The patch this nanobody covers is a helical stretch and the neighboring strand of a stress-response A/B barrel domain-containing protein from Actinomycetes. It mixes hydrophobic side chains, acidic ones and exposed backbone.

Target sequence, possibly one domain of the protein: MMIQHTVCFTLVHPTGSDAERDFLTTAAAVLPNVPGVTGFRIARQVGSQSDLRWQFSMDFPDSATYAAYDAHPDHRGFVESRWIAEVSSFTEFDFEPYDGAAA

Starting nanobody: QVQLVESGGGLVQAGDSLRLSCAASGLTSLIYAMGWFRQAPGREREFVASIIVSSGRTYGTDSVKGRFAISRDNAKNTMYLQMNSLKPEDTAVYYCAAFVVYPDGSGTRYWGQGTQVTVSS

The predicted pose of the binder on its target:
């Protein structure tokens, strides 16, 4: 069962700063290379509905692959060295495809 | 809500040690990580060290590596920062932070009031 993992977040860095770019660039170099990650995307908030400025989105083929990603040393290393220090708030969502509309 | 109270700051000489404490209260079961940040006059608040509650794994920024050690007493919901070989450059207000994830998937962090550390040469 495919899982779409999405996190929306805001950084402690000023909008447009080098530190903001460095965080996003590092995430793009590390997270998509963890085994099982597909469809990795970074998006910027353009709406006014939320203060969460950024989104990461990625796909996993099943829950076991997602659990392995969560535990993987490269993912944990990113959380420990970058996420904790630089993300001020976030909301995450884990979705599975809804097949009922195809029936 | 989580409340955080720091203690242990003070005025010391270069080369001295200090131990900071941060006691957490409130919805402490939702805390997944805690950390120390510091802010020197005229500078932005910067990360110092963090600890993951479930695993006890720690991370510290390069400028304090080998000199500062972070730890946590799970039973007391208290985090510590052991600061050794202090330098004048370590002079700052030190803030405790707790990182919380709510059941709805949202995450945020709470701050303490800060404790002053001053290191004279």
């Amino acid at each position: 069962m495919m899982i779409q993992h999405t996190v929306c977040f805001t950084l402690v860095h000023p909008t447009g700063s080098d530190a903001e770019r460095d965080f996003l660039t590092t995430a793009a170099a590390v997270l998509p290379n963890v085994p099982g990650v597909t469809g990795f995307r970074i998006a910027r908030q353009v709406g006014s509905q939320s203060d969460l400025r950024w989104q990461f989105s990625m796909d996993f083929p099943d829950s076991a692959t997602y659990a392995a990603y969560d535990a993987h040393p490269d993912h944990r290393g990113f959380v420990e060295s970058r996420w904790i220090a630089e993300v001020s708030s976030f909301t995450e969502f884990d979705f599975e495809p809804y097949d009922g509309a195809a029936a | 809500q989580v409340q955080l109270v720091e203690s242990g700051g003070g005025l010391v000489q270069a080369g001295d040690s200090l131990r900071l404490s941060c006691a957490a209260s409130g919805l402490t079961s939702l805390i997944y990580a805690m950390g120390w940040f510091r802010q020197a006059p005229g500078r932005e608040r910067e990360f110092v060290a963090s600890i993951i509650v479930s695993s006890g794994r720690t991370y510290g920024t390069d400028s304090v590596k080998g000199r500062f050690a972070i730890s946590r007493d799970n039973a007391k919901n208290t985090m510590y920062l052991q600061m050794n070989s202090l330098k004048p450059e370590d002079t700052a207000v030190y803030y405790c932070a707790a990182f919380v994830v709510y059941p709805d998937g949202s995450g945020t962090r709470y701050w303490g009031q800060g404790t002053q550390v001053t290191v004279s040469s």

All structures and binding outcomes here come from computation, not measurement. Residues are numbered sequentially along each chain, without an antibody numbering scheme. Every mutation is in the binder and is made on the running best, initially the starting nanobody.

## One mutation in each CDR

Consider Y32K/R57L/S106A. Y32 has no steady target contact, R57 packs against the target's E80 and forms a salt bridge with it, and S106 rests on the target's T91. Does the trio raise, lower or preserve binding?

It sharply lowers predicted binding and is dropped, with no reliable docked structure emerging. Leucine cannot make the salt bridge, but no single mutation can be blamed.

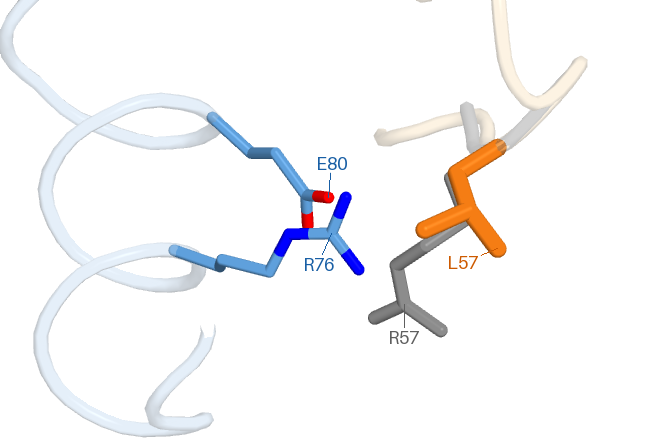
R57L near the target's R76 and E80, with the old side chain gray, the new one orange and target residues blue. These views use one predicted model apiece and draw its polar contacts as dashes; some don't hold up in repeat predictions, and the text doesn't count them.

## Arginine at 105

G105 in CDR3 makes a backbone hydrogen bond with the target's E92. Would G105R bind more weakly than the running best, or more strongly?

More strongly, by prediction, and it becomes the running best. Arginine keeps the backbone bond, adds packing and a salt bridge with E92, and hydrogen-bonds to the target's Y66. A long, positive side chain seems to suit this acidic spot.

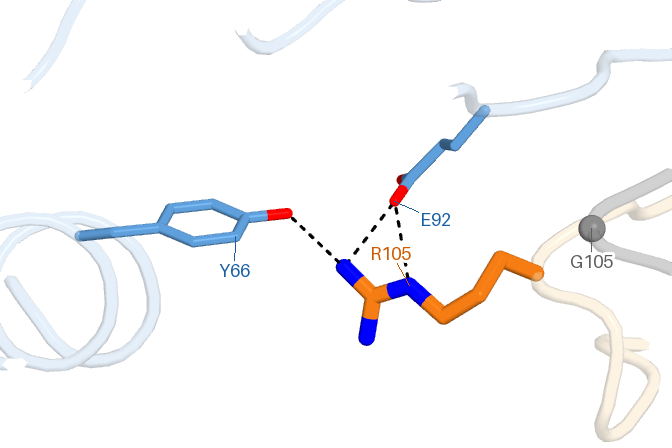
G105R with the target's Y66 and E92.

## Asparagine at 104

D104 only grazes the target's E92. Does D104N affect binding?

It doesn't appear to in the model, so D104 stays. Asparagine finds no steady partner, and the position probably lies too far out for its charge to matter.

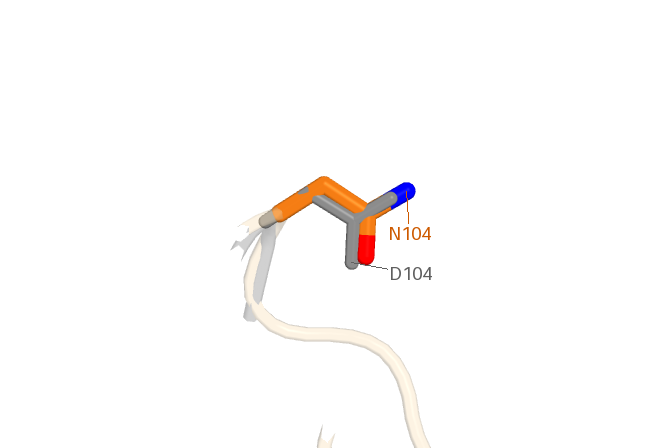
D104N, with no target residue close enough to draw.

## Tryptophan at 59

Consider Y59W in CDR2, where tyrosine lies against the target's E80 and S81 and hydrogen-bonds to E80. Which way does binding go?

Down, in the prediction, and Y59 stays. Tryptophan keeps the packing but loses the hydrogen bond, and the binder's Y32 loses a contact with the target's I84. R105 gains a salt bridge to the target's D94, yet the bigger ring seems a poorer fit overall.

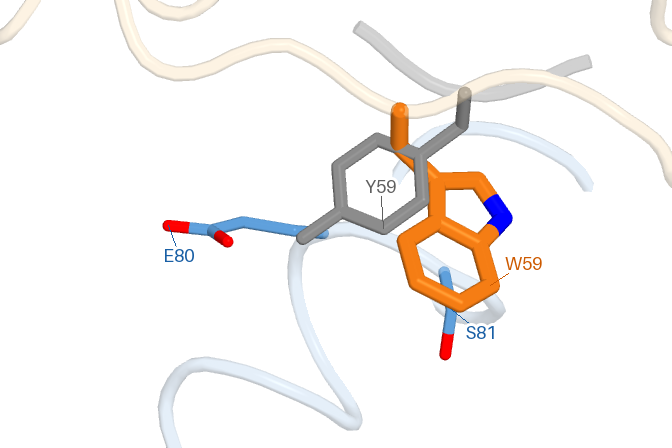
Y59W with the target's E80 and S81.

## Phenylalanine at 101

V101 in CDR3 leans on the target's F90. Would V101F be the weaker binder or the stronger?

Probably neither: the two are predicted to be roughly equal, and valine is kept. The ring touches the same F90 and gains no new partner.

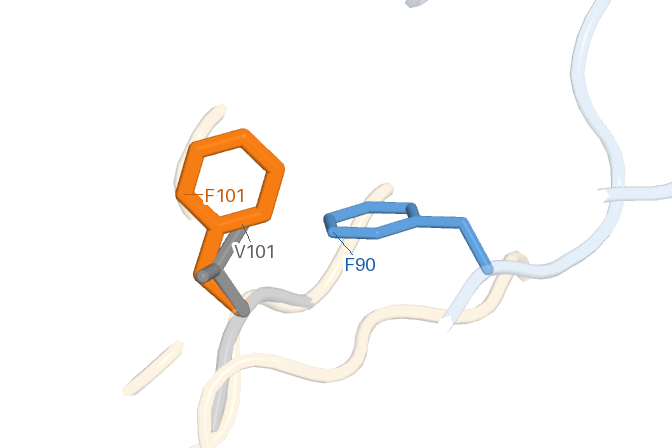
V101F with the target's F90.

## Threonine at 106

S106 sits against the target's T91. Does S106T make a difference?

Not to predicted binding, so serine remains. Threonine hydrogen-bonds to T91, but two other hydrogen bonds disappear: from R105 to the target's Y66, and from T108 to the backbone of the target's S88. Gain and loss may cancel.

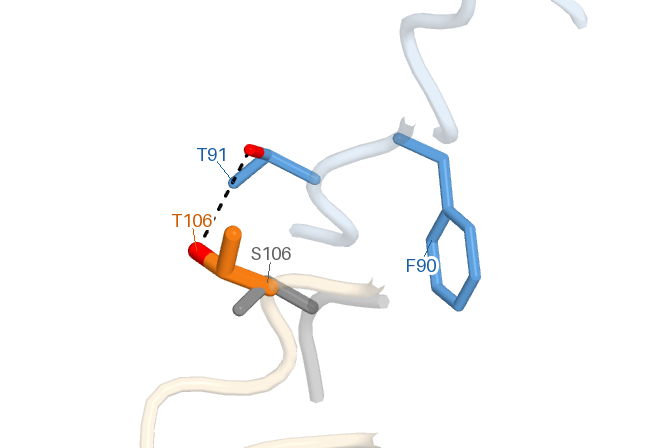
S106T with the target's F90 and T91.

## Isoleucine at 99

Take F99I, where CDR3's phenylalanine touches the target's W83, I84 and F90. Does binding rise, fall or hold?

It is predicted to rise, and F99I joins G105R in the running best. Isoleucine touches only I84, while the binder's I52 now reaches I84 too and R109 packs against the target's S88. Y59's hydrogen bond and V101's contact with F90 are lost. The smaller side chain may let its neighbors settle around I84, though the contacts alone do not explain the gain.

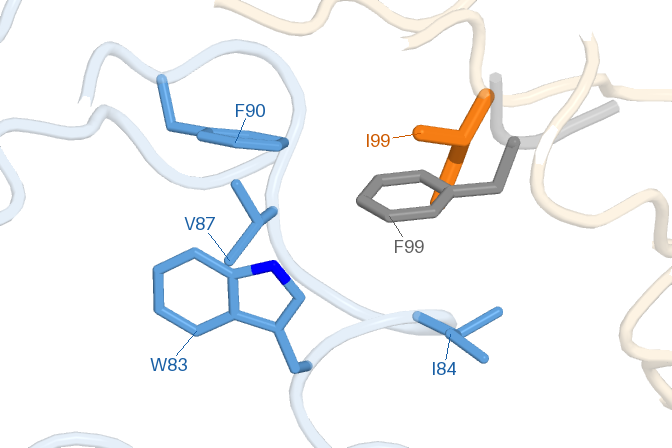
F99I with the target's W83, I84, V87 and F90.

## Positions 52, 108 and 109

I52 touches the target's I84, and T108 brushes its S88 and S89. R109 hydrogen-bonds to the backbone of I84 and V87, packs against S88 and pairs with it backbone to backbone. Would I52P/T108D/R109L bind more weakly or more strongly?

Far more weakly, the model suggests, and the design is discarded. No convincing complex forms. Proline could distort CDR2 and leucine lacks arginine's hydrogen-bonding tip, but this design cannot separate the effects.

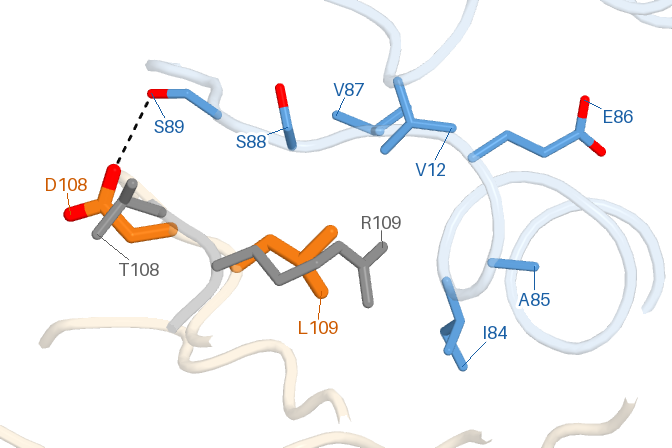
R109L and T108D with the target's V12 and the stretch from I84 to S89.

## Lysine at 57

R57 in CDR2 forms a salt bridge with the target's E80. Does R57K change binding?

Apparently not: the prediction is about level, and arginine stays. Lysine keeps the salt bridge and packs against E80, so either positive side chain seems to serve.

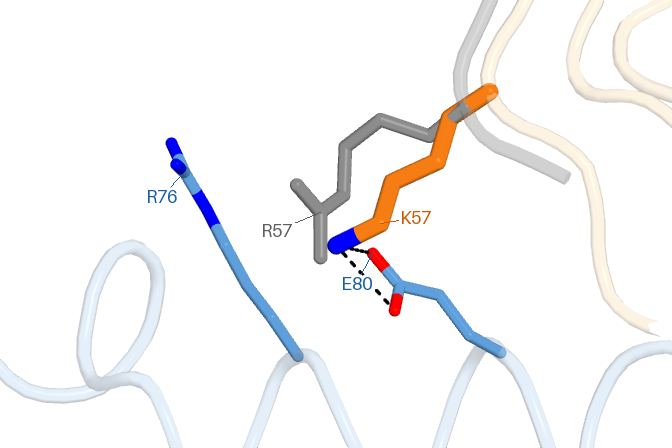
R57K with the target's R76 and E80.

## Three smaller side chains

Consider A33G/S106A/T108A. A33 touches the target's I84, S106 rests on T91, and T108 skims S88 and S89. What happens to binding?

Predicted binding falls steeply, and none of the three is kept. G33 loses I84, A106 only grazes F90 and T91, and A108 remains marginal. Small losses of packing may add up, although their shares are unknown.

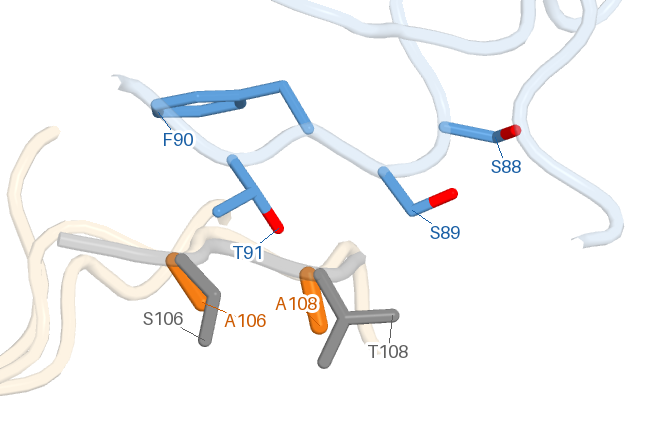
S106A and T108A with the target's S88, S89, F90 and T91.

## Arginine at 32

In the running best, Y32 of CDR1 lies against the target's I84. Would Y32R be weaker or stronger?

Much weaker, most likely, given the prediction, so tyrosine stays. Arginine makes no steady contact. A charged side chain is probably a poor substitute for a ring beside hydrophobic I84.

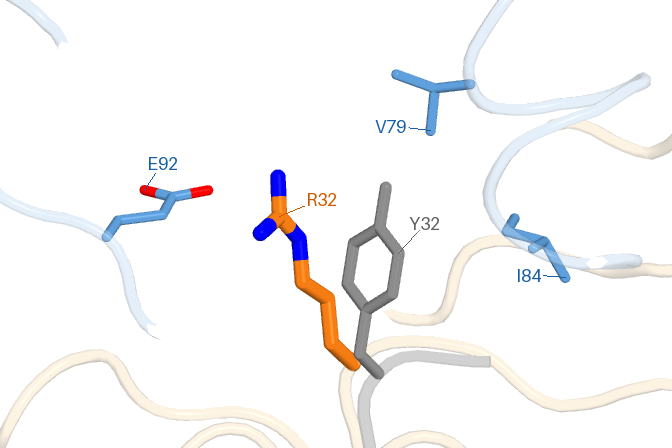
Y32R with the target's V79, I84 and E92.

## Aspartate at 107

G107 makes a backbone hydrogen bond with the target's F90. Does G107D affect binding?

It seems to: modelled binding weakens greatly, and glycine is kept. The nanobody shifts, leaving D107 in a salt bridge with the target's R76 but near the like charge of its D70. The binder's Y32 and A33 lose I84, and its F37 loses A85. The original arrangement probably has no room for aspartate against the strand.

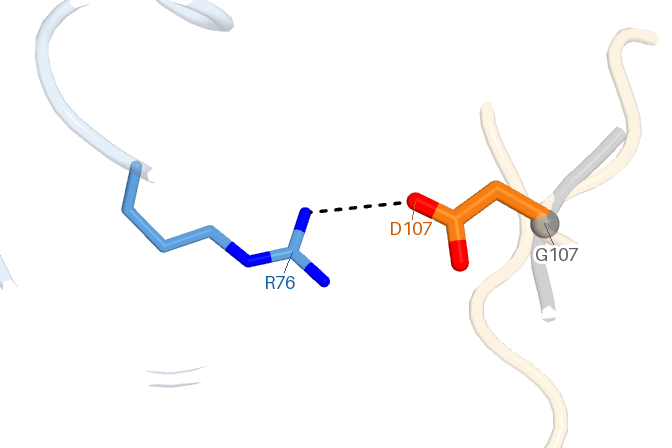
G107D with the target's R76, the old binder overlaid on the new pose.

## Aspartate at 108

Consider T108D alone, at a residue that just brushes the target's S88 and S89. Does it raise, lower or preserve binding?

It lowers predicted binding and is set aside. Aspartate makes the same faint contacts, so these do not explain the drop. Negative charge may be unwelcome near an acidic surface.

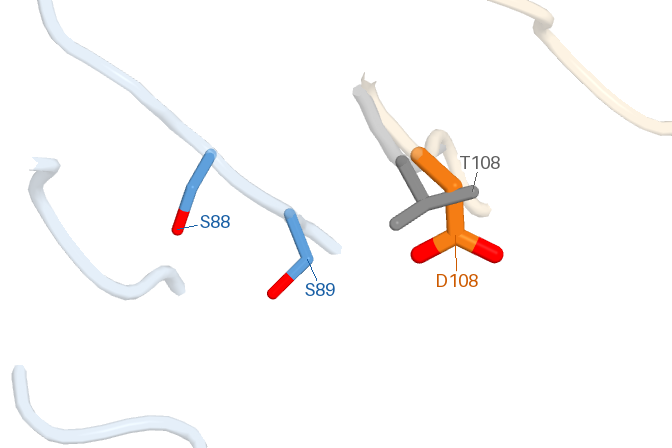
T108D with the target's S88 and S89.

## Leucine at 109

R109 hydrogen-bonds to the target's backbone at I84 and V87, and both packs and pairs with S88. Would R109L alone weaken binding or strengthen it?

Weaken it greatly, by prediction, so R109 stays. Leucine keeps both S88 contacts but loses the bonds to I84 and V87, and the binder's I52 comes off I84. Arginine likely anchors the end of the helix, where backbone carbonyls are free to accept hydrogen bonds.

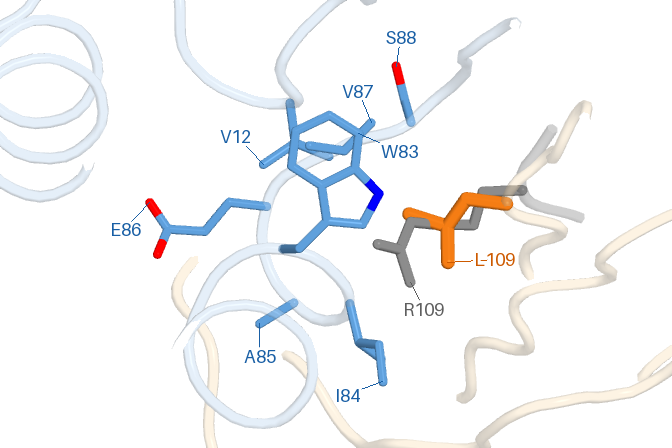
R109L with the target's V12 and the stretch from W83 to S88.

## Threonine at 105

R105 now forms salt bridges with the target's E92 and D94, hydrogen-bonds to Y66, and packs and pairs backbones with E92. Does R105T matter?

It appears to: computed binding is much weaker, and arginine is retained. Threonine manages only a hydrogen bond to E92's backbone. Short and uncharged, it cannot replace the salt bridges, and it also loses the backbone pairing that even glycine made.

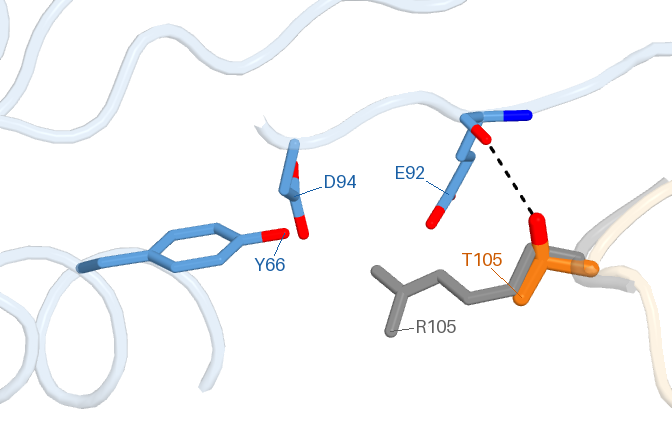
R105T with the target's Y66, E92 and D94.

## Positions 29, 32 and 57

Consider S29D/Y32W/R57K. S29 has no steady target contact, Y32 touches the target's I84, and R57 pairs with E80. Does binding go up, go down or stay put?

Up, in the prediction, making this the running best. W32 spreads across the target's V79, W83 and I84, K57 keeps the salt bridge, and D29 finds no steady partner. Broader hydrophobic packing is a plausible reason, since R57K alone was neutral, but neither Y32W nor S29D is tested separately.

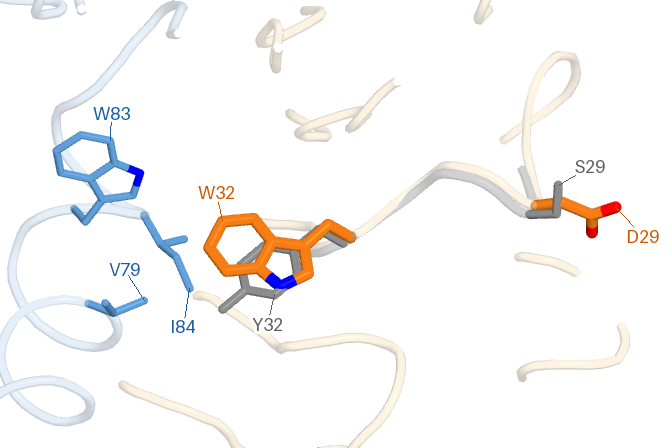
Y32W and S29D with the target's V79, W83 and I84.

## What this target wants

The best design overall carries S29D/Y32W/R57K/F99I/G105R. It is predicted to bind far better than the start, with a confidently modelled interface.

Its sequence: QVQLVESGGGLVQAGDSLRLSCAASGLTDLIWAMGWFRQAPGREREFVASIIVSSGKTYGTDSVKGRFAISRDNAKNTMYLQMNSLKPEDTAVYYCAAIVVYPDRSGTRYWGQGTQVTVSS

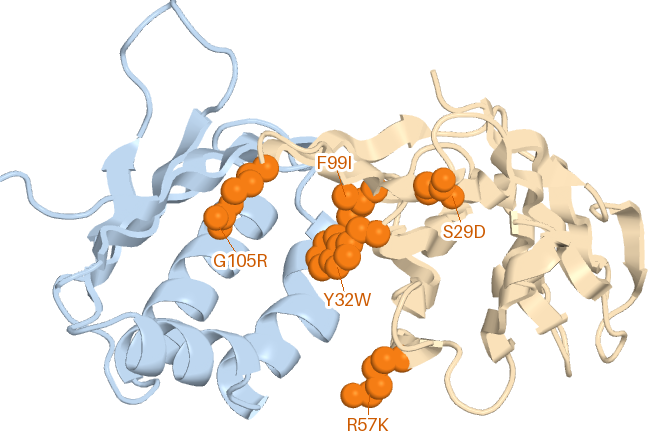
The final complex, target pale blue and binder pale orange, with side chains that differ from the start as orange spheres.

On the helix, the predictions favor a hydrophobic cluster around the target's I84: an aromatic ring at binder position 32, with A33, I52 and isoleucine over phenylalanine at 99. The framework's F37 and F47, never varied, cover the target's A85. By the target's E80, lysine or arginine serves at 57, and tyrosine beats tryptophan at 59.

Along the strand, they favor CDR3 backbone pairing through positions 105, 107 and 109, with an arginine at each end. R105 meets the target's acidic E92 and D94, and R109 holds the backbone of I84 and V87. The swaps V101F, D104N and S106T change little.

The predictions argue against replacing either of those arginines with a shorter, uncharged residue, putting arginine at 32 or aspartate at 107 or 108, and trimming 33, 106 and 108 together.